# Reading a minibinder's interface with thioredoxin

The target is thioredoxin from Cyanophyceae.

Target sequence: MMMTTVTEDNFNQAVLASSGPVFVHFRAPWCGICRIASPILNSYQEQWPVPLRIFDVNADENFKLANQYQLTTLPTLLYIENGEVLHRIEGFESRNDLRDRLEAIACRYRLENAFVSRSA

Starting binder sequence: QRITTKRRGDVEVITYERGDNKMKRFRLGDKEFYAFRSILAMSKEKILARLDDEMKEVYLAALKL

This is the structural model for those sequences.
């Protein structure tokens, strides 16, 4: 269980300065479907070929940060590398829908890094 | 899924509702902010206390709608 809670005070240092792959989970205590996302993200953290950092943000308490990323629904998941948002998931219909979207991101990561592995 | 908009001049409030997921987008010209359910349930005084100066400007304009 490796989600780290971040706030407006430390988001830039923890998330945007990170050089490796990062997920940010924007959630709220009242969001039931947000609770479904956490264990699925954790399972992908365990499977990722390099260390994957997962952060969560309470969008109610950190609404300037939520506004920076123009959130219109919860949950919203951001996939970030080197401070750049590469993928964005805005809600999901089911556990399988979320898994499909995460697998697509993981597949892109593996393809981009397959040439590095082959070179080594 | 329900989207409603109140608008006057450059002030706009857009309400998004989907089940228990409720959000409002408050706009004043090119400035905006979003608030989710827990913030929207607070009193006006409590909301104002949590906003920075830019967000306060937008919120106060939106209250006049």
């Amino acid at each position: 269980m490796m989600m780290t809670t971040v706030t407006e005070d430390n988001f830039n240092q923890a998330v945007l300065a990170s050089s490796g792959p990062v997920f940010v989970h924007f959630r709220a205590p009242w969001c039931g479907i947000c609770r479904i996302a956490s264990p699925i993200l954790n399972s992908y953290q365990e499977q990722w070929p390099v260390p994957l950092r997962i952060f969560d943000v309470n969008a109610d308490e950190n609404f300037k940060l939520a506004n920076q990323y123009q959130l219109t629904t919860l949950p919203t998941l951001l996939y970030i590398e080197n401070g750049e948002v590469l993928h964005r998931i805005e809600g999901f219909e089911s556990r399988n829908d979320l898994r499909d979207r995460l697998e697509a991101i993981a597949c892109r990561y593996r393809l981009e890094n397959a040439f590095v592995s082959r070179s080594a | 899924q329900r989207i409603t908009t109140k608008r006057r001049g450059d002030v706009e409030v857009i309400t998004y509702e989907r089940g228990d997921n409720k959000m409002k987008r408050f706009r004043l010209g090119d400035k905006e902010f979003y608030a989710f359910r827990s913030i929207l349930a607070m009193s006006k005084e409590k909301i104002l206390a949590r906003l920075d100066d830019e967000m306060k400007e937008v919120y106060l304009a939106a209250l006049k709608l």

All structures and effects on binding described here come from computed models of the complex, not from measurements.

## The binder's strand 4 and nearby helices

Is A35I/R37F likely to hurt the starting binder's interaction with the target?

Result: Yes, it is predicted to hurt it. The replacements enlarge the binder's Ala35 in strand 4 and exchange its charged Arg37 in helix 1 for an aromatic ring. Neither design can be placed reliably on the target, so contacts cannot explain the difference. The starting design remains the template, the best design so far, on which the next variant is built.

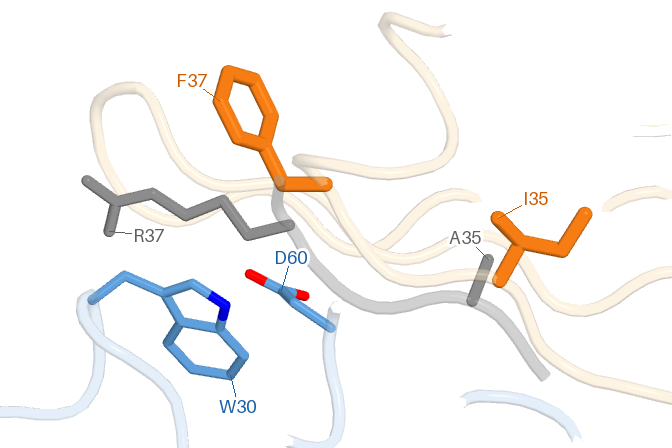
A35I and R37F near target Trp30 and Asp60, with old side chains in gray, new ones in orange and target residues in blue. Here and below, any dashes link polar atoms that lie close in one sampled model; only those that persist from model to model count as bonds in the text.

If the F33H/M55E variant were made, would it lose grip on the target?

Result: Yes, its grip is expected to loosen. Two hydrophobic binder residues, Phe33 in strand 4 and Met55 in helix 3, become polar and acidic respectively. Losing nonpolar surface could matter, but without a dependable model of either complex that is only a guess. Neither replacement is kept.

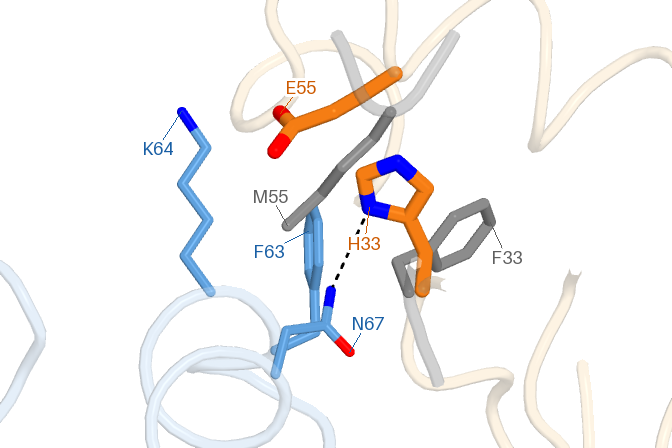
F33H and M55E with target Phe63, Lys64 and Asn67.

Does K22I/S38G render the binder less effective at binding the target?

Result: No, it is predicted to be more effective. The binder now takes up a well-defined position. Its Ile22 in strand 3 makes no lasting contact, while Gly38 in helix 1 grazes target Trp30 and Asp60. Removing the serine side chain may let the helix approach these loop residues, although an indirect contribution from Ile22 is possible. This variant becomes the template.

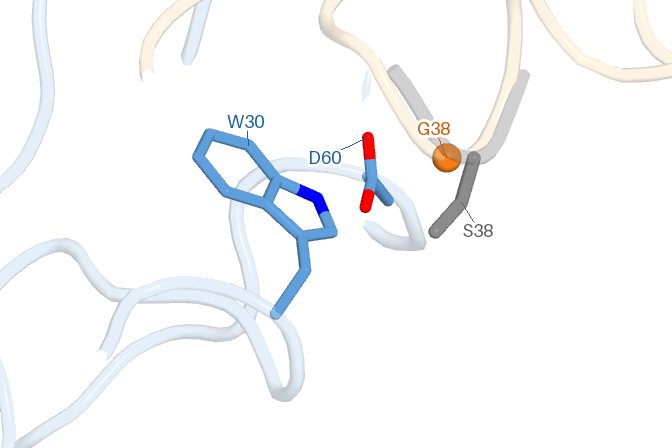
S38G beside target Trp30 and Asp60.

Would you expect F36I/R37Q to harm the interaction?

Result: Yes, the predicted harm is large. In the template, the binder's Phe36 in strand 4 nestles among target Trp30, Ala59 and the loop from Leu71 to Leu74, and its Arg37 lies against Trp30. The variant has no reliable placement. Branched isoleucine may fit the ring's space poorly, and glutamine lacks the positive charge that can favor arginine beside tryptophan. The template stands.

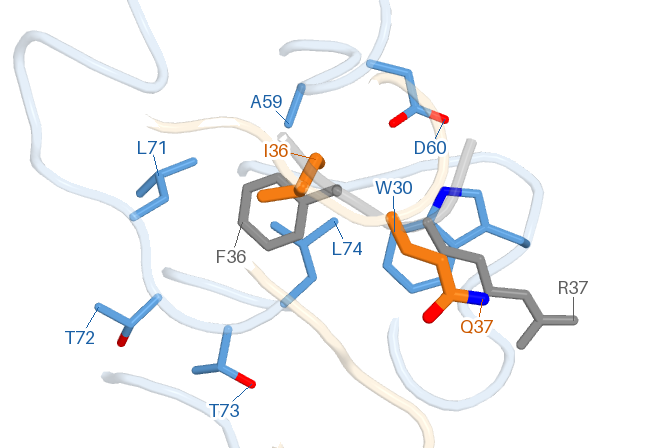
F36I and R37Q with target Trp30, Ala59, Asp60 and Leu71 to Leu74.

Would a binder carrying R37I/I39Y hold the target less firmly?

Result: Yes, its modelled hold weakens. Both replacements fall in the binder's helix 1, where Arg37 meets target Trp30 and Ile39 rests against target Asp60 and Phe63. Isoleucine has less reach than arginine, and tyrosine needs more room than isoleucine. Either could explain why the variant finds no settled position, and both are dropped.

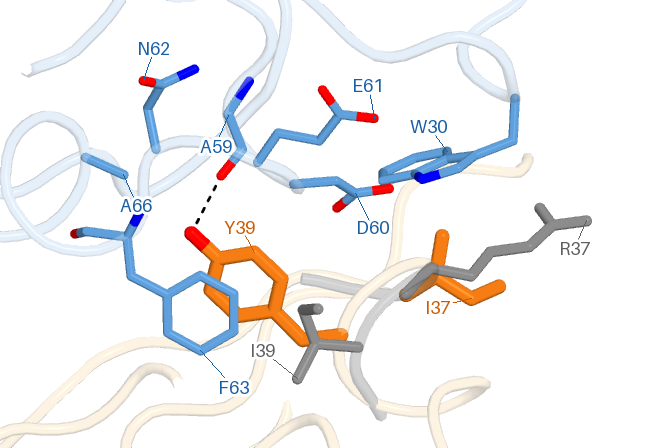
R37I and I39Y with target residues including Trp30, Asp60 and Phe63.

## The binder's strand 3 and its surroundings

Does M23Y/G38H make the binder less effective?

Result: Yes, it is computed to be less effective. The template's Met23 in strand 3 leans on target Thr72, and its Gly38 sits close to target Trp30 and Asp60. With a ring at each position, the binding geometry becomes uncertain. Crowding at either site is a reasonable inference, and the template is unchanged.

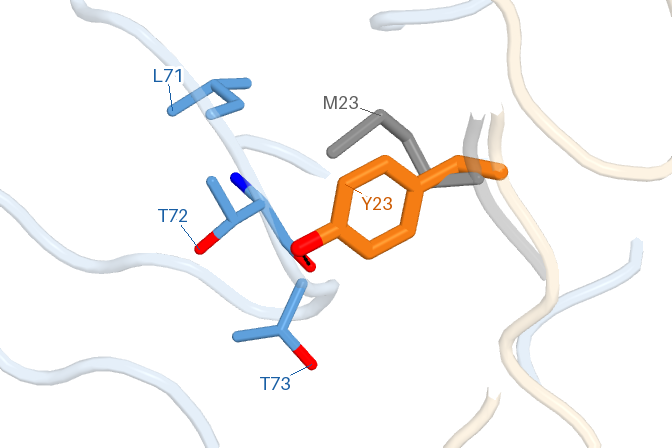
M23Y beside target Leu71, Thr72 and Thr73.

Is N21I/M23F likely to weaken the interaction with thioredoxin?

Result: Yes, it is predicted to weaken it greatly. The binder's Asn21 in strand 3 fits against target Trp30 and Leu74, and hydrogen bonds to Thr73 and the backbone of Leu74. An isoleucine side chain cannot form those bonds, and phenylalanine is less pliable than Met23 beside target Thr72. Either may be why this variant cannot be placed with confidence. It is set aside.

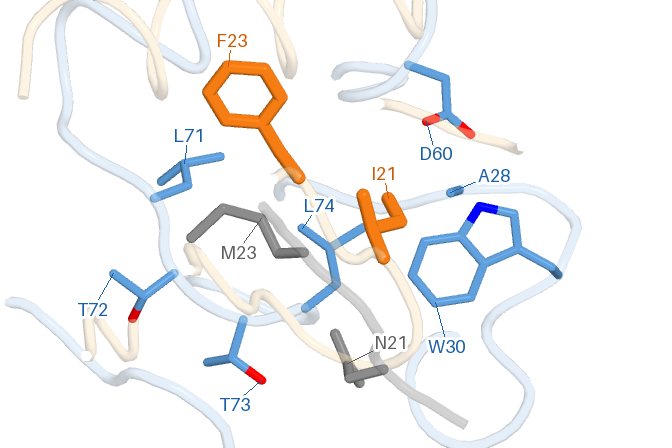
N21I and M23F laid onto the template's pose, near target Trp30 and Leu71 to Leu74.

If D20E/F36K were introduced, would the binder's grip slip?

Result: Yes, its predicted grip is far looser. Asp20, in a binder loop, only brushes target Trp30, and glutamate preserves its charge. Lysine is the more drastic replacement, bringing a charge to the largely nonpolar surroundings of the binder's Phe36. That makes it the likelier cause, though the variant yields no trustworthy contacts to check. The template stays.

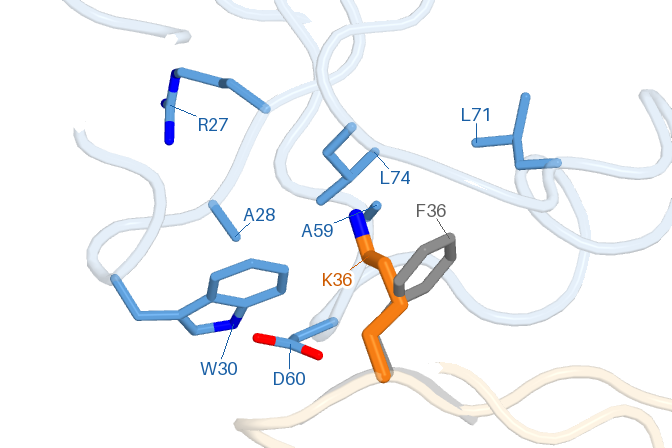
F36K laid onto the template's pose, among target residues including Trp30, Ala59, Asp60, Leu71 and Leu74.

Does N21F/L51F leave the binder less able to bind?

Result: Yes, much less able, according to the prediction. The binder again gives up the hydrogen-bonding amide of Asn21, while its loop residue Leu51, which touches target Phe63, grows bulkier. No clear binding arrangement emerges. Added hydrophobic surface seems a poor substitute for polar bonds to the target loop, although Phe51 may also interfere. Neither is carried forward.

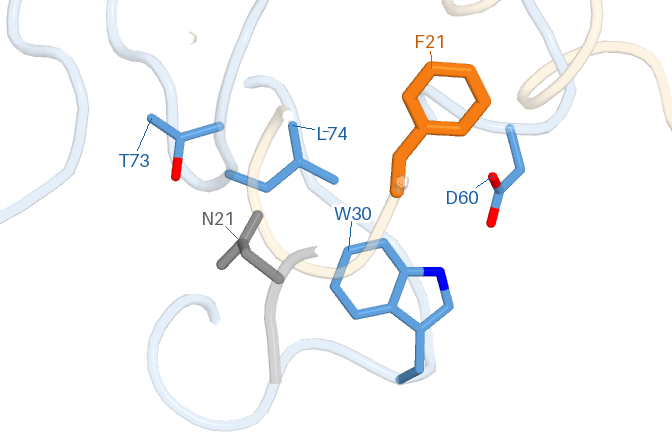
N21F laid onto the template's pose, with target Trp30, Asp60, Thr73 and Leu74.

## Strand 4 opposite target Asp60 and Asn67

Should we expect R18M/Y34L to hurt the interaction?

Result: No, the predicted interaction stays about the same. The binder's Arg18 in strand 2 skims target Thr73, Phe92 and Glu93, whereas Met18 has no steady partner. In strand 4, Leu34 loses the tyrosine's packing against target Asn67 but keeps the hydrogen bond to it, which uses the binder's backbone. Binder Phe36 also loses touch with target Thr72. These losses seem tolerable, but with no gain the template is retained.

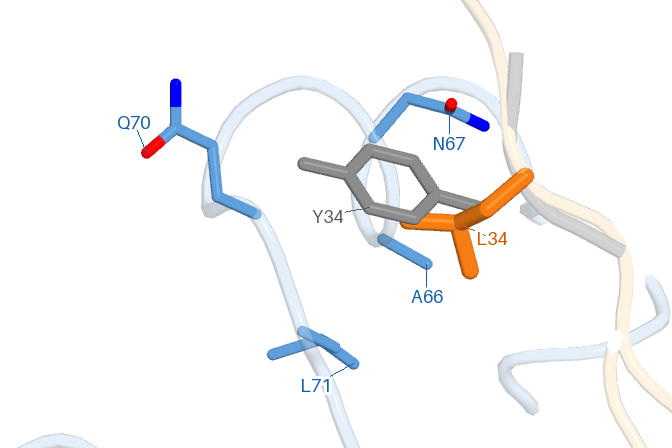
Y34L with target Ala66, Asn67, Gln70 and Leu71.

Would the F36R/I39N variant lose its hold on the target?

Result: Yes, its hold is expected to loosen sharply. The binder trades the Phe36 ring, near target Trp30 and Leu74, for a long charged side chain. It also trades Ile39, next to target Phe63, for a polar amide. Both changes plausibly spoil nonpolar packing, and the complex is no longer well defined. The variant is discarded.

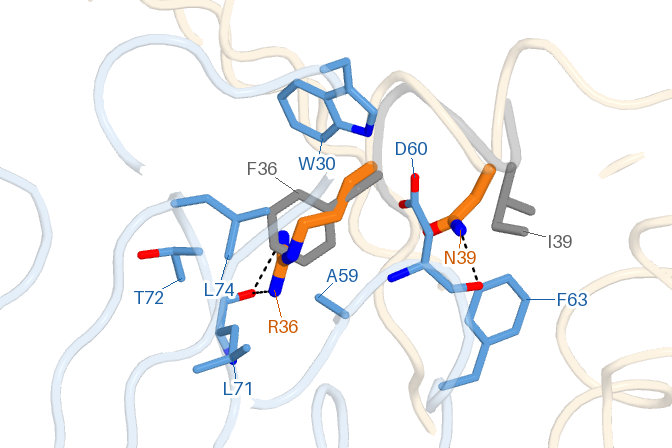
F36R and I39N with target residues including Trp30, Asp60, Phe63 and Leu74.

Does F36T/R50K reduce the binder's effectiveness?

Result: No, its predicted effectiveness rises. Of the ring's broad contacts, binder Thr36 keeps only target Ala59, but it adds a hydrogen bond to target Asp60. Lys50 in binder helix 2 lies against target Phe63, as arginine did. Elsewhere, binder Met23 now reaches target Leu71 and Thr73, and binder Gln1 hydrogen bonds to the backbone of target Thr72.

Threonine is branched like the isoleucine tried earlier, so its smaller size and hydroxyl may be what suit this site, though the paired replacements prevent firm credit. Both enter the template.

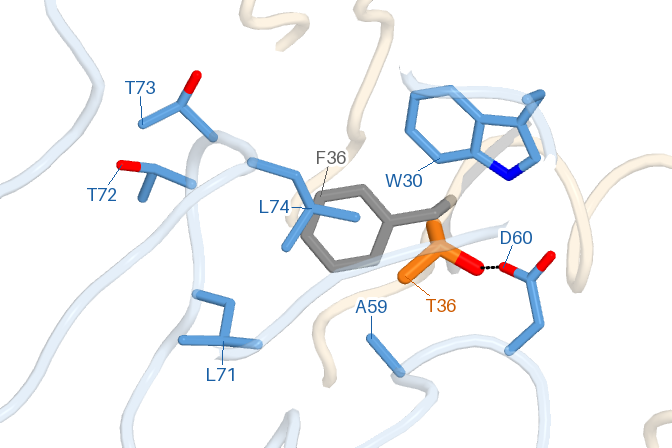
F36T among target Trp30, Ala59, Asp60 and Leu71 to Leu74.

## Around target Trp30 and the Leu71 to Leu74 loop

Is N21V/G38D likely to damage the interaction?

Result: Yes, the models indicate that it does. Valine cannot reproduce the hydrogen bonds from binder Asn21 to target Thr73 and Leu74. In this template, the backbone of binder Gly38 hydrogen bonds to target Asp60, so aspartate here would put like charges close together. Both explanations are inferences, because the variant's position is unresolved. The template holds.

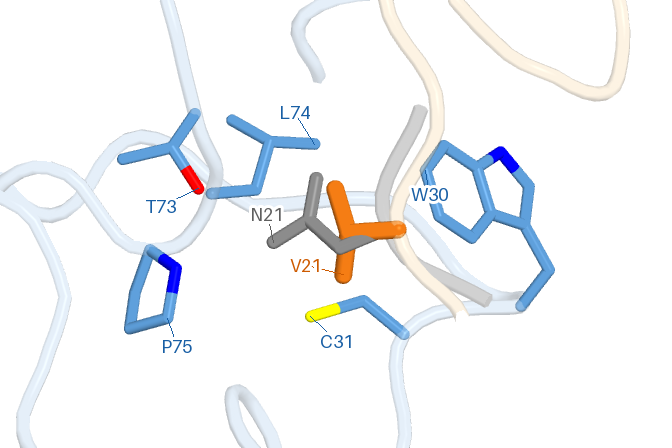
N21V with target Trp30, Cys31, Thr73, Leu74 and Pro75.

With M23Y/R37F in place, would the binder grip less tightly?

Result: Yes, its computed grip is much weaker. The binder's flexible Met23 follows target Leu71, Thr72 and Thr73, a contour that a rigid ring may not match. Phenylalanine could in principle stack on target Trp30 in place of binder Arg37, but no credible complex appears to support that idea. Neither replacement is adopted.

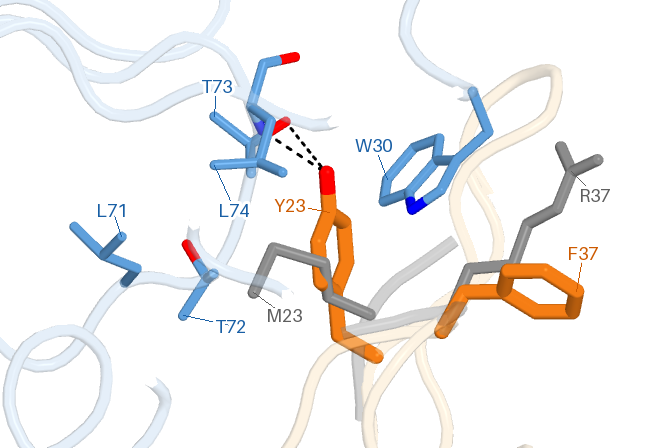
M23Y and R37F with target Trp30 and Leu71 to Leu74.

Does F33H/Y34V make for a less effective binder?

Result: Yes, it is predicted to bind less well. In binder strand 4, His33 still meets target Phe63. Val34 touches target Ala66 and Asn67, but loses the tyrosine's contacts with Gln70 and Thr72 and its backbone hydrogen bond to Asn67. Leucine kept that bond earlier, so its loss may matter, as may the more polar ring at position 33.

New hydrogen bonds from binder Arg18 and Arg25 to the backbones of target Glu90 and Leu71, respectively, do not make up the difference. The template is kept.

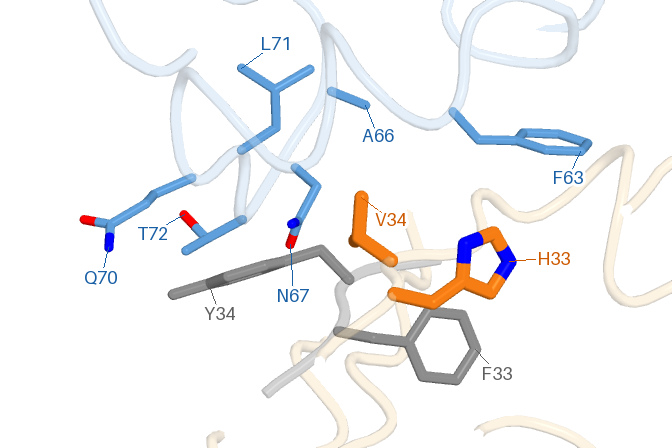
F33H and Y34V with target Phe63, Ala66, Asn67 and Gln70 to Thr72.

Would R2K/G38S be likely to impair the interaction?

Result: Yes, the predicted impairment is severe. The binder's Arg2 in strand 1 has no persistent target contact, and lysine is a conservative substitute. Suspicion therefore falls on the return of Ser38, where even a small side chain may disturb the backbone hydrogen bond to target Asp60. Like the starting design, this variant lacks a definite binding position, and it is not kept.

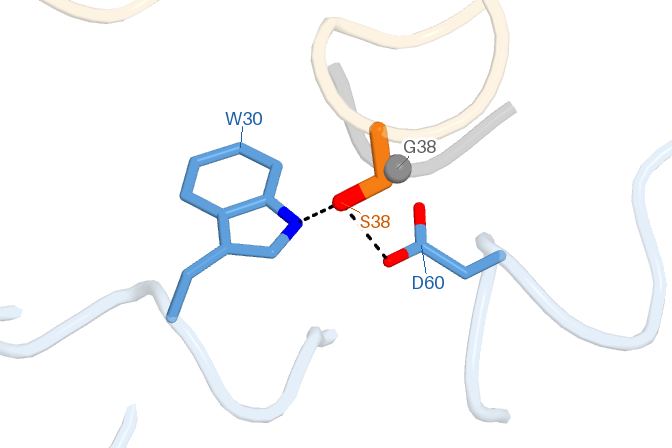
G38S beside target Trp30 and Asp60.

If the binder carried M23F/G38S, would its hold weaken?

Result: Yes, its modelled hold weakens greatly. Serine again replaces the binder's glycine next to target Asp60, and a ring replaces its methionine along target Leu71 to Thr73. The placement is again unreliable. This fits a preference for glycine at position 38 and a flexible chain at 23, without separating the two. The template is unaltered.

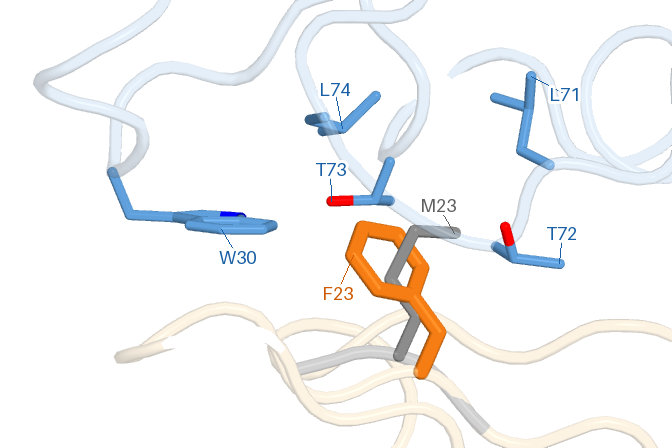
M23F with target Trp30 and Leu71 to Leu74.

## The binder's helix 3 and strands 2 and 3

Does M23K/M55K render the binder less effective?

Result: Yes, it is expected to be far less effective. In the template, Met23 lines the target loop around Thr72, and Met55 in helix 3 touches target Asn67. Lysine is similarly long and flexible, but its charged tip is costly to bury. The variant has no convincing fit, suggesting that flexibility alone is insufficient at one or both sites. Both methionines stay.

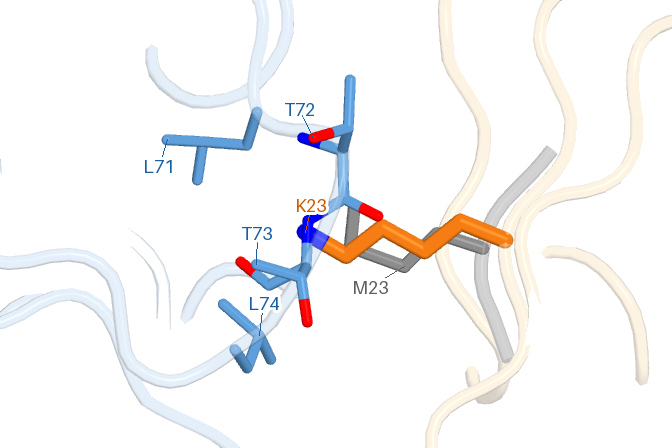
M23K beside target Leu71, Thr72, Thr73 and Leu74.

Is R18H/M55Q likely to hurt the interaction with the target?

Result: No, it is predicted to help a great deal. Binder His18 gives up arginine's faint contacts with target Thr73, Glu90, Phe92 and Glu93. Binder Gln55 rests against target Phe63, whereas methionine touched Asn67. A neutral amide may suit this spot better than the charged glutamate and lysine tried before, but these modest contact changes do not fully explain so large a gain. Both replacements are kept.

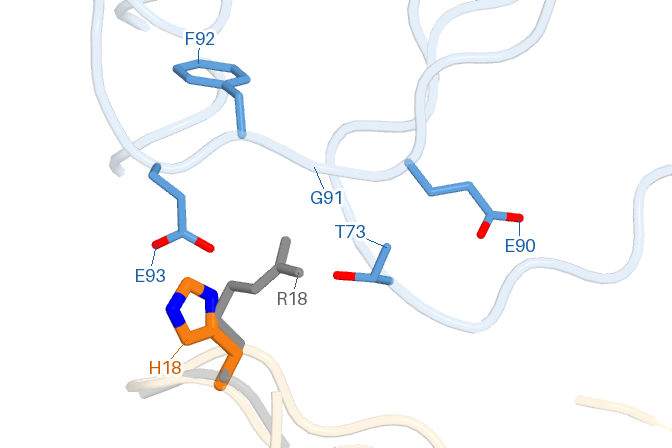
R18H with target Thr73 and Glu90 to Glu93.

## The interface as a whole

The best design overall carries R18H/K22I/F36T/S38G/R50K/M55Q. Its interface is modelled with confidence, and it is predicted to bind far better than the start.

Final binder sequence: QRITTKRRGDVEVITYEHGDNIMKRFRLGDKEFYATRGILAMSKEKILAKLDDEQKEVYLAALKL

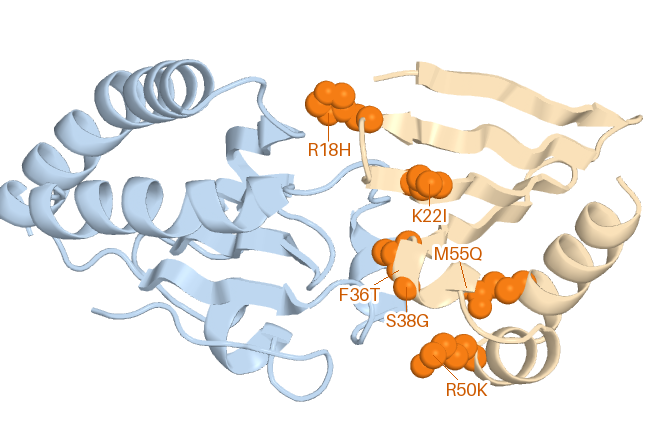
The whole final complex, with the target in pale blue, the binder in pale orange and side chains that differ from the start as orange spheres.

Because every variant pairs two replacements, preferences at single positions are inferences. Along the target's Leu71 to Leu74 loop, the predictions favor a small amide at binder position 21, to hydrogen bond with the Leu74 backbone, and a flexible, uncharged methionine at 23. At target Asp60, they favor hydrogen bonds from a small hydroxyl-bearing Thr36 and the backbone of Gly38, with the binder's long Arg37 lying against target Trp30.

Around target Phe63, the favored binder offers nonpolar Phe33, Ile39 and Leu51, together with neutral Gln55. Binder position 34 does best when it keeps its backbone hydrogen bond to target Asn67, as tyrosine and leucine both do.

On the binder, the predictions argue against hydrophobic replacements at 21, rings or lysine at 23, and isoleucine or a positive charge at 36. They also discourage giving up Phe33, Arg37 or Ile39, adding a side chain at 38, and placing a charge at 55.